How does an antibody grip a largely helical surface where acidic side chains, a lysine and aromatic rings lie close together? Covering charges costs them their water, while covering rings demands a matching shape. The target posing this problem is a pyrin domain-containing protein from Percomorphaceae.

Target: MTSACTITEAIADILEDLSEQNFEKFRHLLLDRRTNPRIKRGRVEGKNFLGVTEVMVSTFTEDGALTVTEELLRKIGLNAEANHLGKMCFELKYWT

Starting antibody Fv: VH: QVQLQQWGAGLLKPSETLSLTCAVYGGSFGPDIFSWIRQPPGKGLEWIGEIFDNGGVLYNPSLKSRVTMSVDTSKNQFSLKVSSVTAADTAVYFCARPSADLPGKDVWGKGTTVTVSS VL: QSVLTQPPSASGTPGQRVSISCSGSSSNIIRFYVWWYQQLPGTAPKLLIFANNKRPSGVPDRFSGSKSGTSASLAISGLRSEDEADYYCAADERSSLSDVFGTGTKVTVL

Here is the predicted structure of the unmutated complex.
């Protein structure tokens, strides 16, 4: 994909650029969430940024996955990344 | 029609702090992104940064250490501060915001000329 | 540190077609939508093209945009004297988490 055209693509794009350490933190925090719906370990174990994105979208919907992704990025301390994801998705909302 | 009106001091000495304000008129205040862009004389556009209505910021990394942006939703205003100015900060400064009503429609202020004496 | 590179100038006679390139990278043009802005002398920039190739209401269809690989292009067909302006591309930039503007192209109508 040459440009982000959907919320799903925007999430995948941000997760693709996380360091291995930060992606592992992200996956850990995703599994540690206590609110329903929850993701079971087997659905994300060993998956890359695309697989994790797909699981989040199928579990939370696109809008839910966006909210969860922003939340987890901020918990990791990646506030600029969360803000940039929000910007991309704000623009997508206004283009549709 | 959404309109932006901007103001602030236009003549500064080196080391002073540049302070500009932009007010939003003629539209609903909702989830928004507010931007500052500058243009040195005879030069191109440089993005300075953006602020969201929730206070989240994105700054041009080359300016990040000297830039602070804020939003005052009660007044429909957003502001820019650039500390420790030099002659290199001489430019026309524009505020901008996406149109809340139509996709692909930006609104820009008219610009504020800022001159830093040497 | 990413730069969107445009030719400094372009020119044509009335009725001709002028194209302006915008050269970027995988950190910007490949990943994100491209905007184009028109800046008439002494005025603020105005959005001309959004989402690579879409025109806002009120922009004539003789303005068109395209994107391929690391490059984007603005074309002005049926060039008119009122098209004499500076033109800037812009895109988000992943590596700096910011927007970046192109270097700008002055279009002259001969």
């Amino acid at each position: 994909m040459t440009s982000a055209c959907t919320i799903t693509e925007a999430i995948a794009d941000i997760l693709e650029d996380l360091s291995e350490q930060n992606f592992e933190k992200f996956r850990h925090l995703l599994l540690d969430r206590r609110t329903n719906p929850r993701i079971k370990r087997g659905r994300v174990e060993g998956k890359n940024f695309l697989g994790v994105t797909e699981v989040m979208v199928s579990t939370f919907t696109e809008d839910g996955a966006l909210t969860v992704t922003e939340e987890l990025l901020r918990k990791i301390g990646l506030n600029a990344e969360a803000n940039h994801l929000g910007k991309m998705c704000f623009e997508l909302k206004y283009w549709t | 029609q959404v309109q932006l009106q901007q103001w602030g001091a236009g003549l500064l000495k080196p080391s002073e702090t540049l302070s500009l304000t932009c007010a939003v008129y003629g539209g609903s205040f909702g989830p928004d992104i507010f931007s500052w862009i500058r243009q040195p004389p005879g030069k191109g556009l440089e993005w300075i940064g953006e602020i969201f209505d929730n206070g989240g910021v994105l700054y041009n990394p080359s300016l990040k250490s000297r830039v602070t942006m804020s939003v005052d939703t009660s007044k429909n205003q957003f502001s820019l501060k650039v500390s420790s100015v030099t002659a290199a900060d001489t430019a026309v400064y524009f505020c901008a915001r996406p149109s809340a009503d139509l996709p692909g429609k930006d609104v820009w202020g008219k610009g504020t000329t800022v001159t830093v004496s040497s | 540190q990413s730069v969107l590179t445009q030719p400094p100038s372009a020119s044509g006679t009335p009725g001709q077609r002028v194209s302006i390139s915008c050269s970027g990278s995988s950190s910007n043009i490949i990943r994100f939508y491209v905007w184009w802005y028109q800046q008439l002398p002494g005025t603020a920039p105005k959005l001309l093209i959004f989402a690579n190739n879409k025109r806002p209401s009120g922009v004539p269809d003789r303005f068109s945009g395209s994107k391929s690989g690391t490059s984007a292009s603005l074309a002005i067909s049926g060039l008119r004297s009122e098209d004499e302006a500076d033109y800037y591309c812009a895109a988000d930039e992943r590596s700096s988490l910011s927007d970046v503007f192109g270097t700008g192209t002055k279009v002259t109508v001969l």

All structures and binding changes here are computed predictions, not experimental observations. Numbering is sequential along each chain. Antibody residues are marked heavy or light; unmarked residues are the target's.

## Mutant 1

Problem: Heavy Pro103 grazes Tyr94, and light Arg94 in CDR-L3 forms salt bridges with Asp13 and Asp17. What follows from heavy p.Pro103Gly with light p.Arg94Thr?

Solution: Predicted binding is far weaker than at the start. No reliable pose emerges, so lost charge pairing is only a plausible cause.

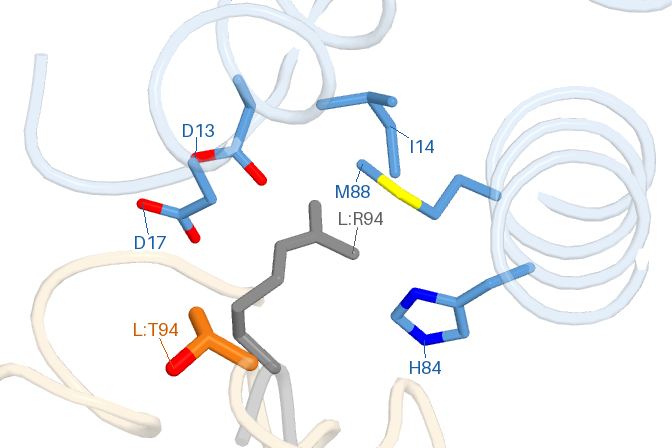
Light p.Arg94Thr overlaid on the earlier pose near Asp13 and Asp17, with the old side chain gray, the new orange and target residues blue. Each close-up shows one of several predicted models, with close polar atoms joined by dashes; the description keeps to bonds found in a majority of the models.

## Mutant 2

Problem: Light Ile30 has no steady contact. How does light p.Ile30Pro fare with light p.Arg94Tyr, which replaces the same salt-bridging arginine?

Solution: A predicted loss, again without a trustworthy pose. Tyrosine lacks the charge, though proline may also distort CDR-L1.

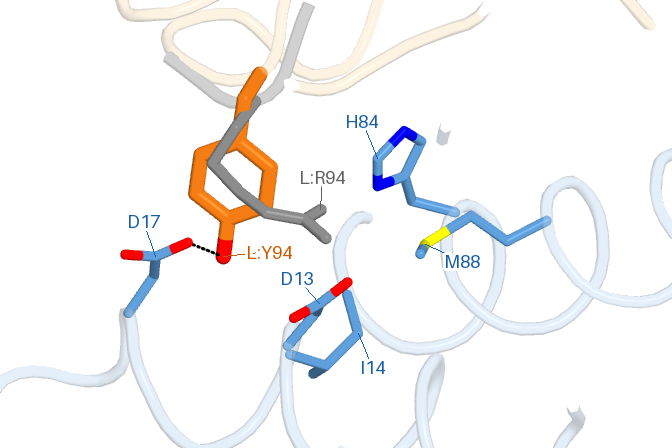
Light p.Arg94Tyr near Asp13, Ile14 and Asp17.

## Mutant 3

Problem: Heavy Asp32 brushes Phe90, and heavy Gly104 in CDR-H3 holds nothing steadily. What do heavy p.Asp32Ser and heavy p.Gly104Ile do?

Solution: Predicted binding is stronger, making this the current lead. The serine still only brushes Phe90, while the isoleucine lies against Glu91 and Trp95. That added packing probably helps, although neither substitution is tested alone.

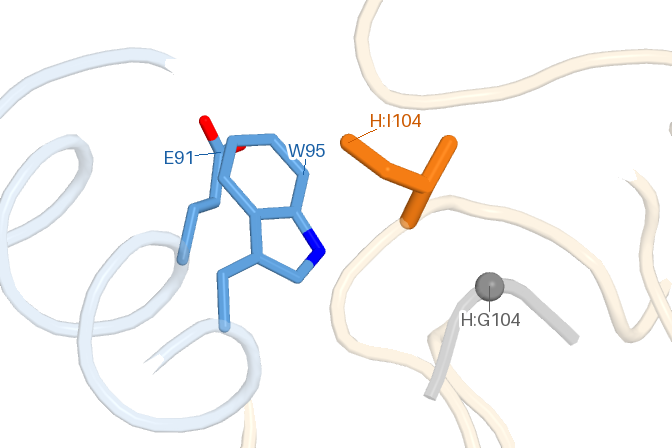
Heavy p.Gly104Ile with Glu91 and Trp95, the old binder overlaid on the new pose.

## Mutant 4

Problem: Heavy Gly56 skims Asn83, and light Arg94 now pairs with Asp13, Glu16 and Asp17. What about heavy p.Gly56Tyr with light p.Arg94Asp?

Solution: The predicted loss is large, and the pose uncertain. Aspartate would plausibly repel the acidic patch, but the tyrosine may contribute.

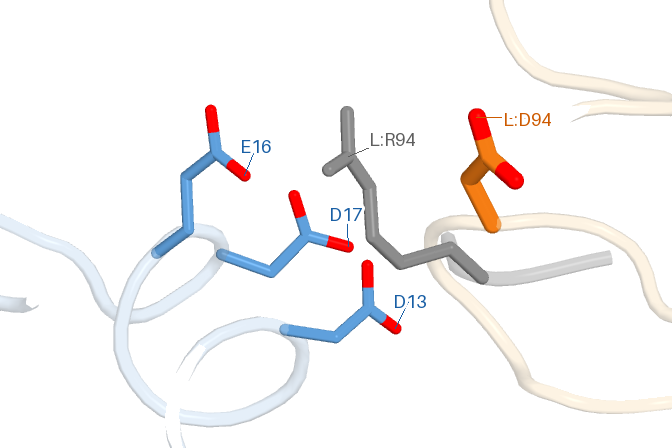
Light p.Arg94Asp overlaid on the earlier pose beside Asp13, Glu16 and Asp17.

## Mutant 5

Problem: Heavy Asp101 in CDR-H3 scarcely reaches Tyr94. Does heavy p.Asp101Gln matter?

Solution: Predicted binding is essentially unchanged, and the current lead stays. Glutamine finds no lasting partner, suggesting a peripheral position.

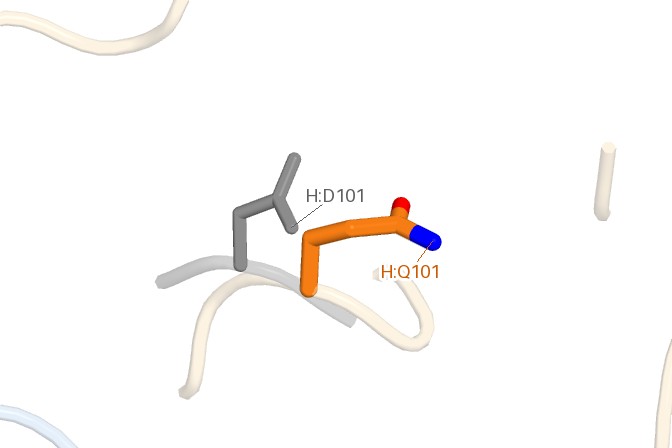
Heavy p.Asp101Gln, with no target residue close enough to draw.

## Mutant 6

Problem: Light Phe32 in CDR-L1 rests against Cys5, Glu9, Asp13 and Met88. What does light p.Phe32Tyr change?

Solution: It brings a predicted gain and is carried forward. The ring keeps most of its packing and adds a hydrogen bond to Asp13, probably because its hydroxyl suits the carboxylate.

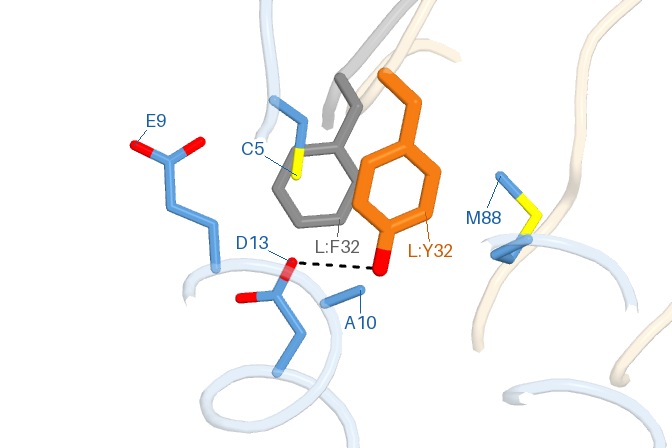
Light p.Phe32Tyr among Cys5, Glu9, Asp13 and Met88.

## Mutant 7

Problem: Light Ile30 still lacks a steady contact. What comes of light p.Ile30Gly?

Solution: Stronger predicted binding makes this the current lead. Glycine gains no contact itself, but the pose shifts: light Arg31 hydrogen-bonds to Ser3 and the Asp13 backbone, and heavy Ile104 meets Met1. Backbone freedom may let CDR-L1 settle differently.

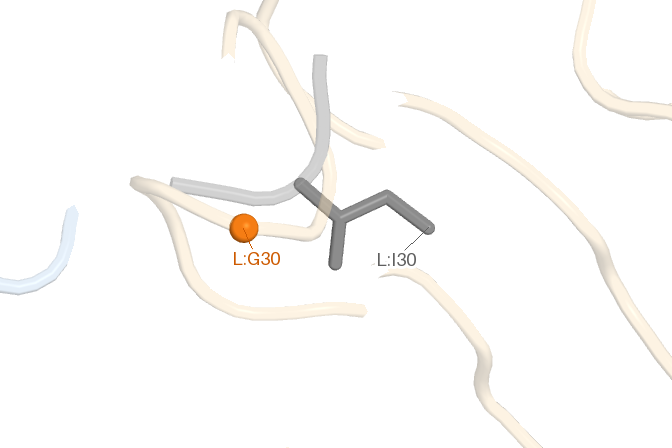
Light p.Ile30Gly, the old binder overlaid on the new pose, with no target residue near enough to draw.

## Mutant 8

Problem: Heavy Leu102 grazes Tyr94, and light Tyr33 covers Met1, Thr2 and Ser3. How do heavy p.Leu102Lys and light p.Tyr33Phe fare?

Solution: Predicted binding weakens. Lysine finds no stable partner, phenylalanine leaves Met1, and heavy Pro103 loses Glu91, Tyr94 and Trp95. Either substitution could be responsible.

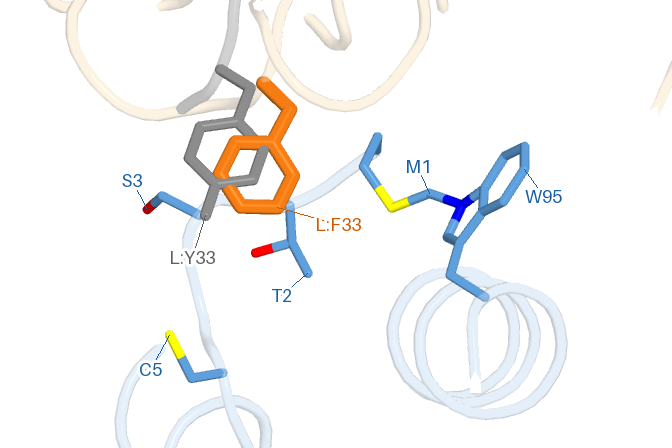
Light p.Tyr33Phe beside Met1, Thr2 and Ser3.

## Mutant 9

Problem: Light Arg31 pairs with Asp13, Glu16 and Asp17, while light Tyr33 covers the target's N-terminus. What if light p.Arg31Ile accompanies light p.Tyr33Phe?

Solution: A large predicted loss. Isoleucine keeps only the backbone bond to Ser3, phenylalanine touches Met1 and Trp95, and light Tyr32 releases Asp13. The missing salt bridges are a likely, though unisolated, cause.

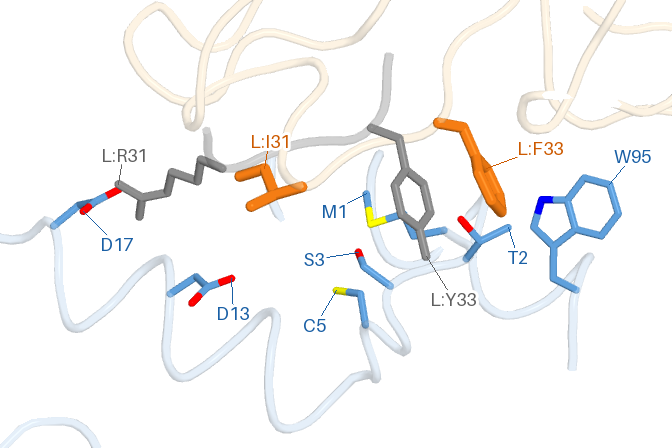
Light p.Arg31Ile and light p.Tyr33Phe with Met1, Ser3, Asp13, Asp17 and Trp95.

## Mutant 10

Problem: Light p.Tyr33Trp enlarges the ring lying on Met1, Thr2 and Ser3. Which way does binding move?

Solution: The prediction stays about level, so tyrosine remains. Tryptophan trades Met1 for Trp95, apparently an even exchange.

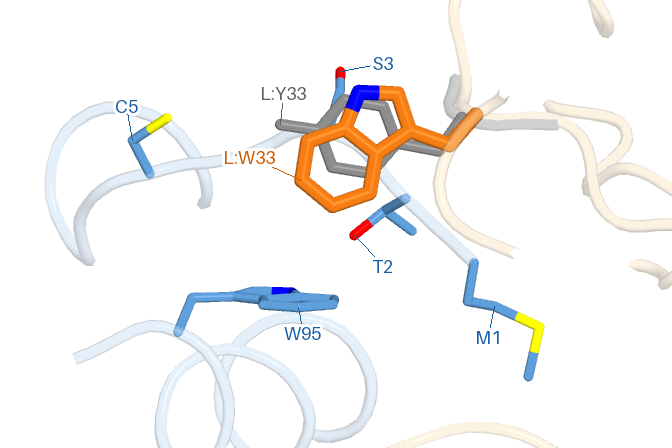
Light p.Tyr33Trp near Met1, Thr2, Ser3 and Trp95.

## Mutant 11

Problem: Heavy Pro103 sits against Glu91, Tyr94 and Trp95. What does heavy p.Pro103Trp do?

Solution: Predicted binding is much weaker. Tryptophan contacts Phe90 and Tyr94 instead, and heavy Lys105 approaches the like-charged Lys87. Compact, rigid proline probably maintains the fit of CDR-H3.

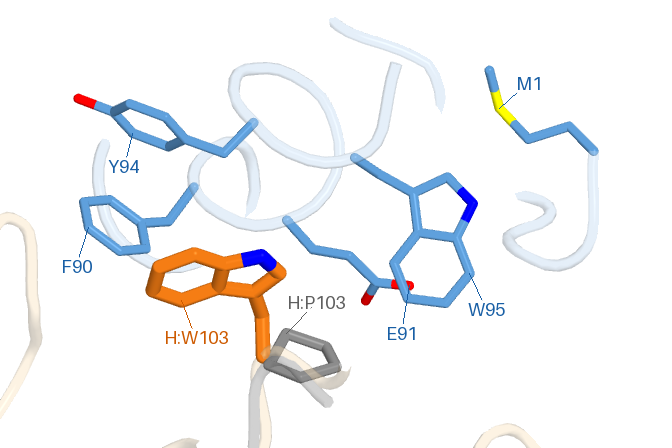
Heavy p.Pro103Trp among Phe90, Glu91, Tyr94 and Trp95.

## Mutant 12

Problem: Heavy Ser32 skims Phe90, and light Tyr33 lies along the target's N-terminus. What follows from heavy p.Ser32Trp with light p.Tyr33Asp?

Solution: A large loss is predicted. Tryptophan packs against Phe90, but aspartate retains only Ser3. Losing the light-chain ring may be costly, as may the added heavy-chain bulk.

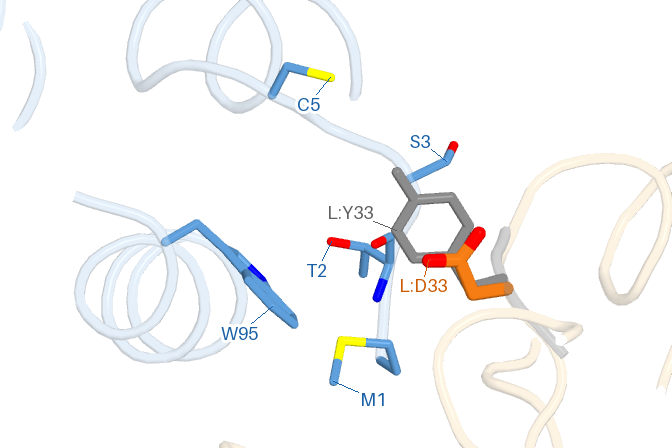
Light p.Tyr33Asp beside Met1, Thr2 and Ser3.

## Mutant 13

Problem: Heavy Pro98 in CDR-H3 rests on Phe90. How does heavy p.Pro98Ile compare?

Solution: Predicted binding is far weaker. Isoleucine meets Trp95 instead, and the pose shifts, parting heavy Ile33 from Lys87 and heavy Phe52 from Asn83. Proline's backbone constraint may matter here too.

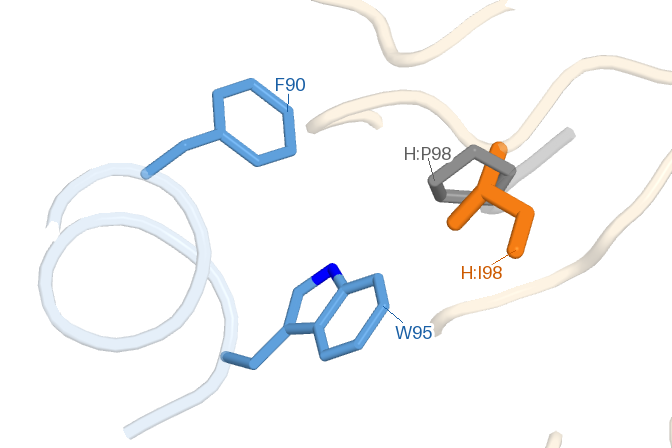
Heavy p.Pro98Ile with Phe90 and Trp95.

## Mutant 14

Problem: Heavy Ile33 in CDR-H1 leans on Lys87 and Phe90. What about heavy p.Ile33Pro?

Solution: The result is a large predicted loss. Proline holds neither residue, and in the shifted pose light Arg31 loses hydrogen bonds. Isoleucine's hydrophobic reach seems to help seat the antibody.

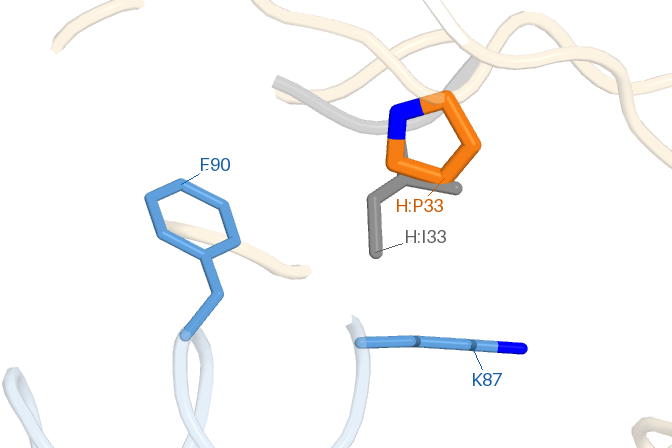
Heavy p.Ile33Pro with Lys87 and Phe90.

## Mutant 15

Problem: Heavy Leu102 grazes Tyr94. Light Asp92 in CDR-L3 hydrogen-bonds to the Met1 backbone, pairs with Lys87 and lies near Glu91. What do heavy p.Leu102Tyr and light p.Asp92Ser bring?

Solution: A predicted gain, and both enter the current lead. Tyrosine still only grazes Tyr94, while serine keeps the Met1 hydrogen bond. Relieving repulsion from Glu91 may outweigh the lost salt bridge, but the two substitutions cannot be separated.

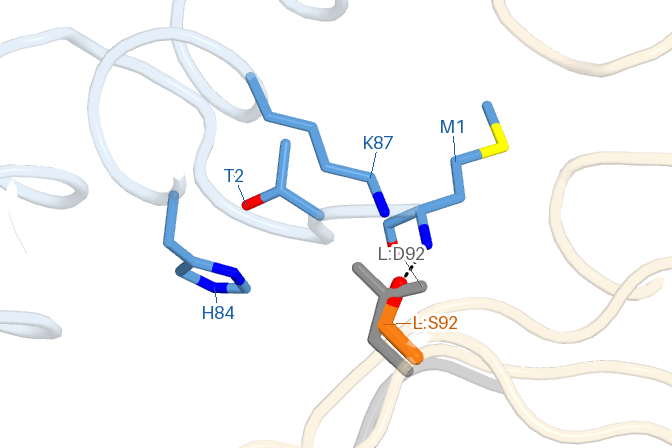
Light p.Asp92Ser near Met1, His84 and Lys87.

## Mutant 16

Problem: Heavy Glu50 in CDR-H2 pairs with Lys87, and light Ser92 bonds to Met1. How do heavy p.Glu50Val and light p.Ser92Tyr fare?

Solution: Binding is predicted to weaken. Valine touches Lys87 without a salt bridge, and tyrosine exchanges Met1 for Met88 and a hydrogen bond to Glu91. The new contacts apparently cannot repay those lost.

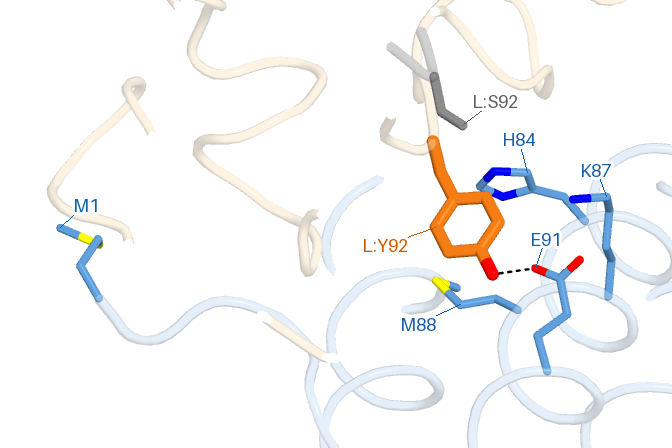
Light p.Ser92Tyr among Met1, Lys87, Met88 and Glu91.

## Mutant 17

Problem: Light Arg31 bonds to Ser3 and forms salt bridges with Asp13 and Asp17. What does light p.Arg31Asn do?

Solution: Predicted binding falls sharply. Asparagine merely brushes Met1, and light Tyr32 loses its Asp13 hydrogen bond. As with isoleucine, a shorter, neutral side chain seems unable to engage the acidic patch.

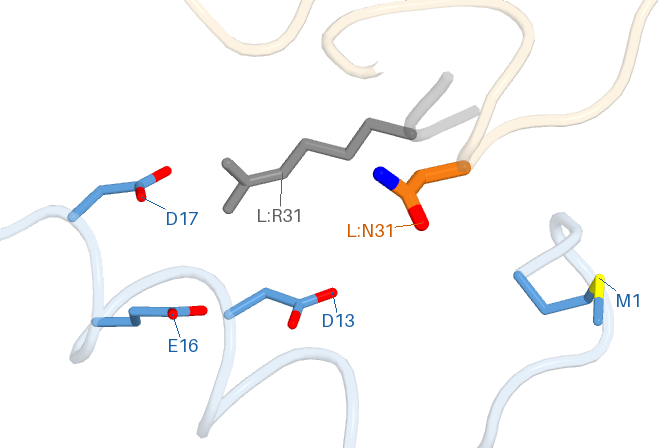
Light p.Arg31Asn with Met1, Asp13, Glu16 and Asp17.

## What the predictions favor

Mutant 15 is the overall best, with far stronger predicted binding than the start. Its heavy chain carries p.Asp32Ser, p.Leu102Tyr and p.Gly104Ile, and its light chain p.Ile30Gly, p.Phe32Tyr and p.Asp92Ser.

Final design: VH: QVQLQQWGAGLLKPSETLSLTCAVYGGSFGPSIFSWIRQPPGKGLEWIGEIFDNGGVLYNPSLKSRVTMSVDTSKNQFSLKVSSVTAADTAVYFCARPSADYPIKDVWGKGTTVTVSS VL: QSVLTQPPSASGTPGQRVSISCSGSSSNIGRYYVWWYQQLPGTAPKLLIFANNKRPSGVPDRFSGSKSGTSASLAISGLRSEDEADYYCAASERSSLSDVFGTGTKVTVL

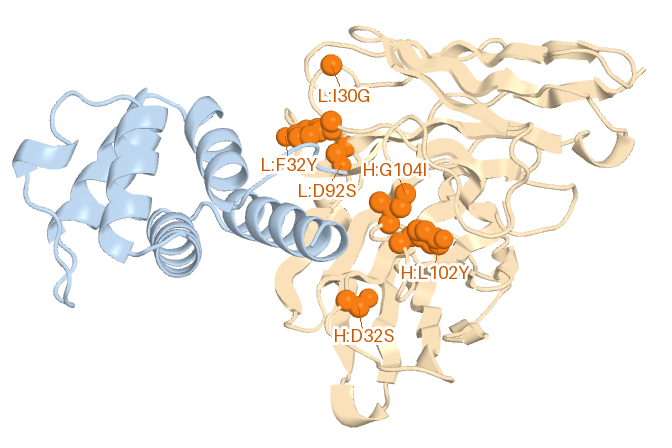
The final complex, with the target pale blue, the binder pale orange and side chains that differ from the start as orange spheres.

Around Asp13 and Asp17, the predictions favor a long cation at light 31 and a hydrogen-bonding ring at light 32, with flexible glycine at light 30. Light Arg94 also appears worth keeping, although it is never changed alone. The target's N-terminus suits an aromatic ring at light 33 and probably a small, neutral polar residue at light 92.

Along the target's C-terminal helix, the favored design meets Lys87 with the acids heavy Glu50 and light Asp99. Nonpolar packing surrounds them: heavy Ile33 and heavy Pro98 on Phe90, heavy Pro103 on Glu91 and Tyr94, heavy Phe52 on Asn83, and heavy Ile104 on nearby Met1.

The predictions argue against removing the charges facing the acidic patch, swapping either of those CDR-H3 prolines for bulkier residues, or putting proline at heavy 33.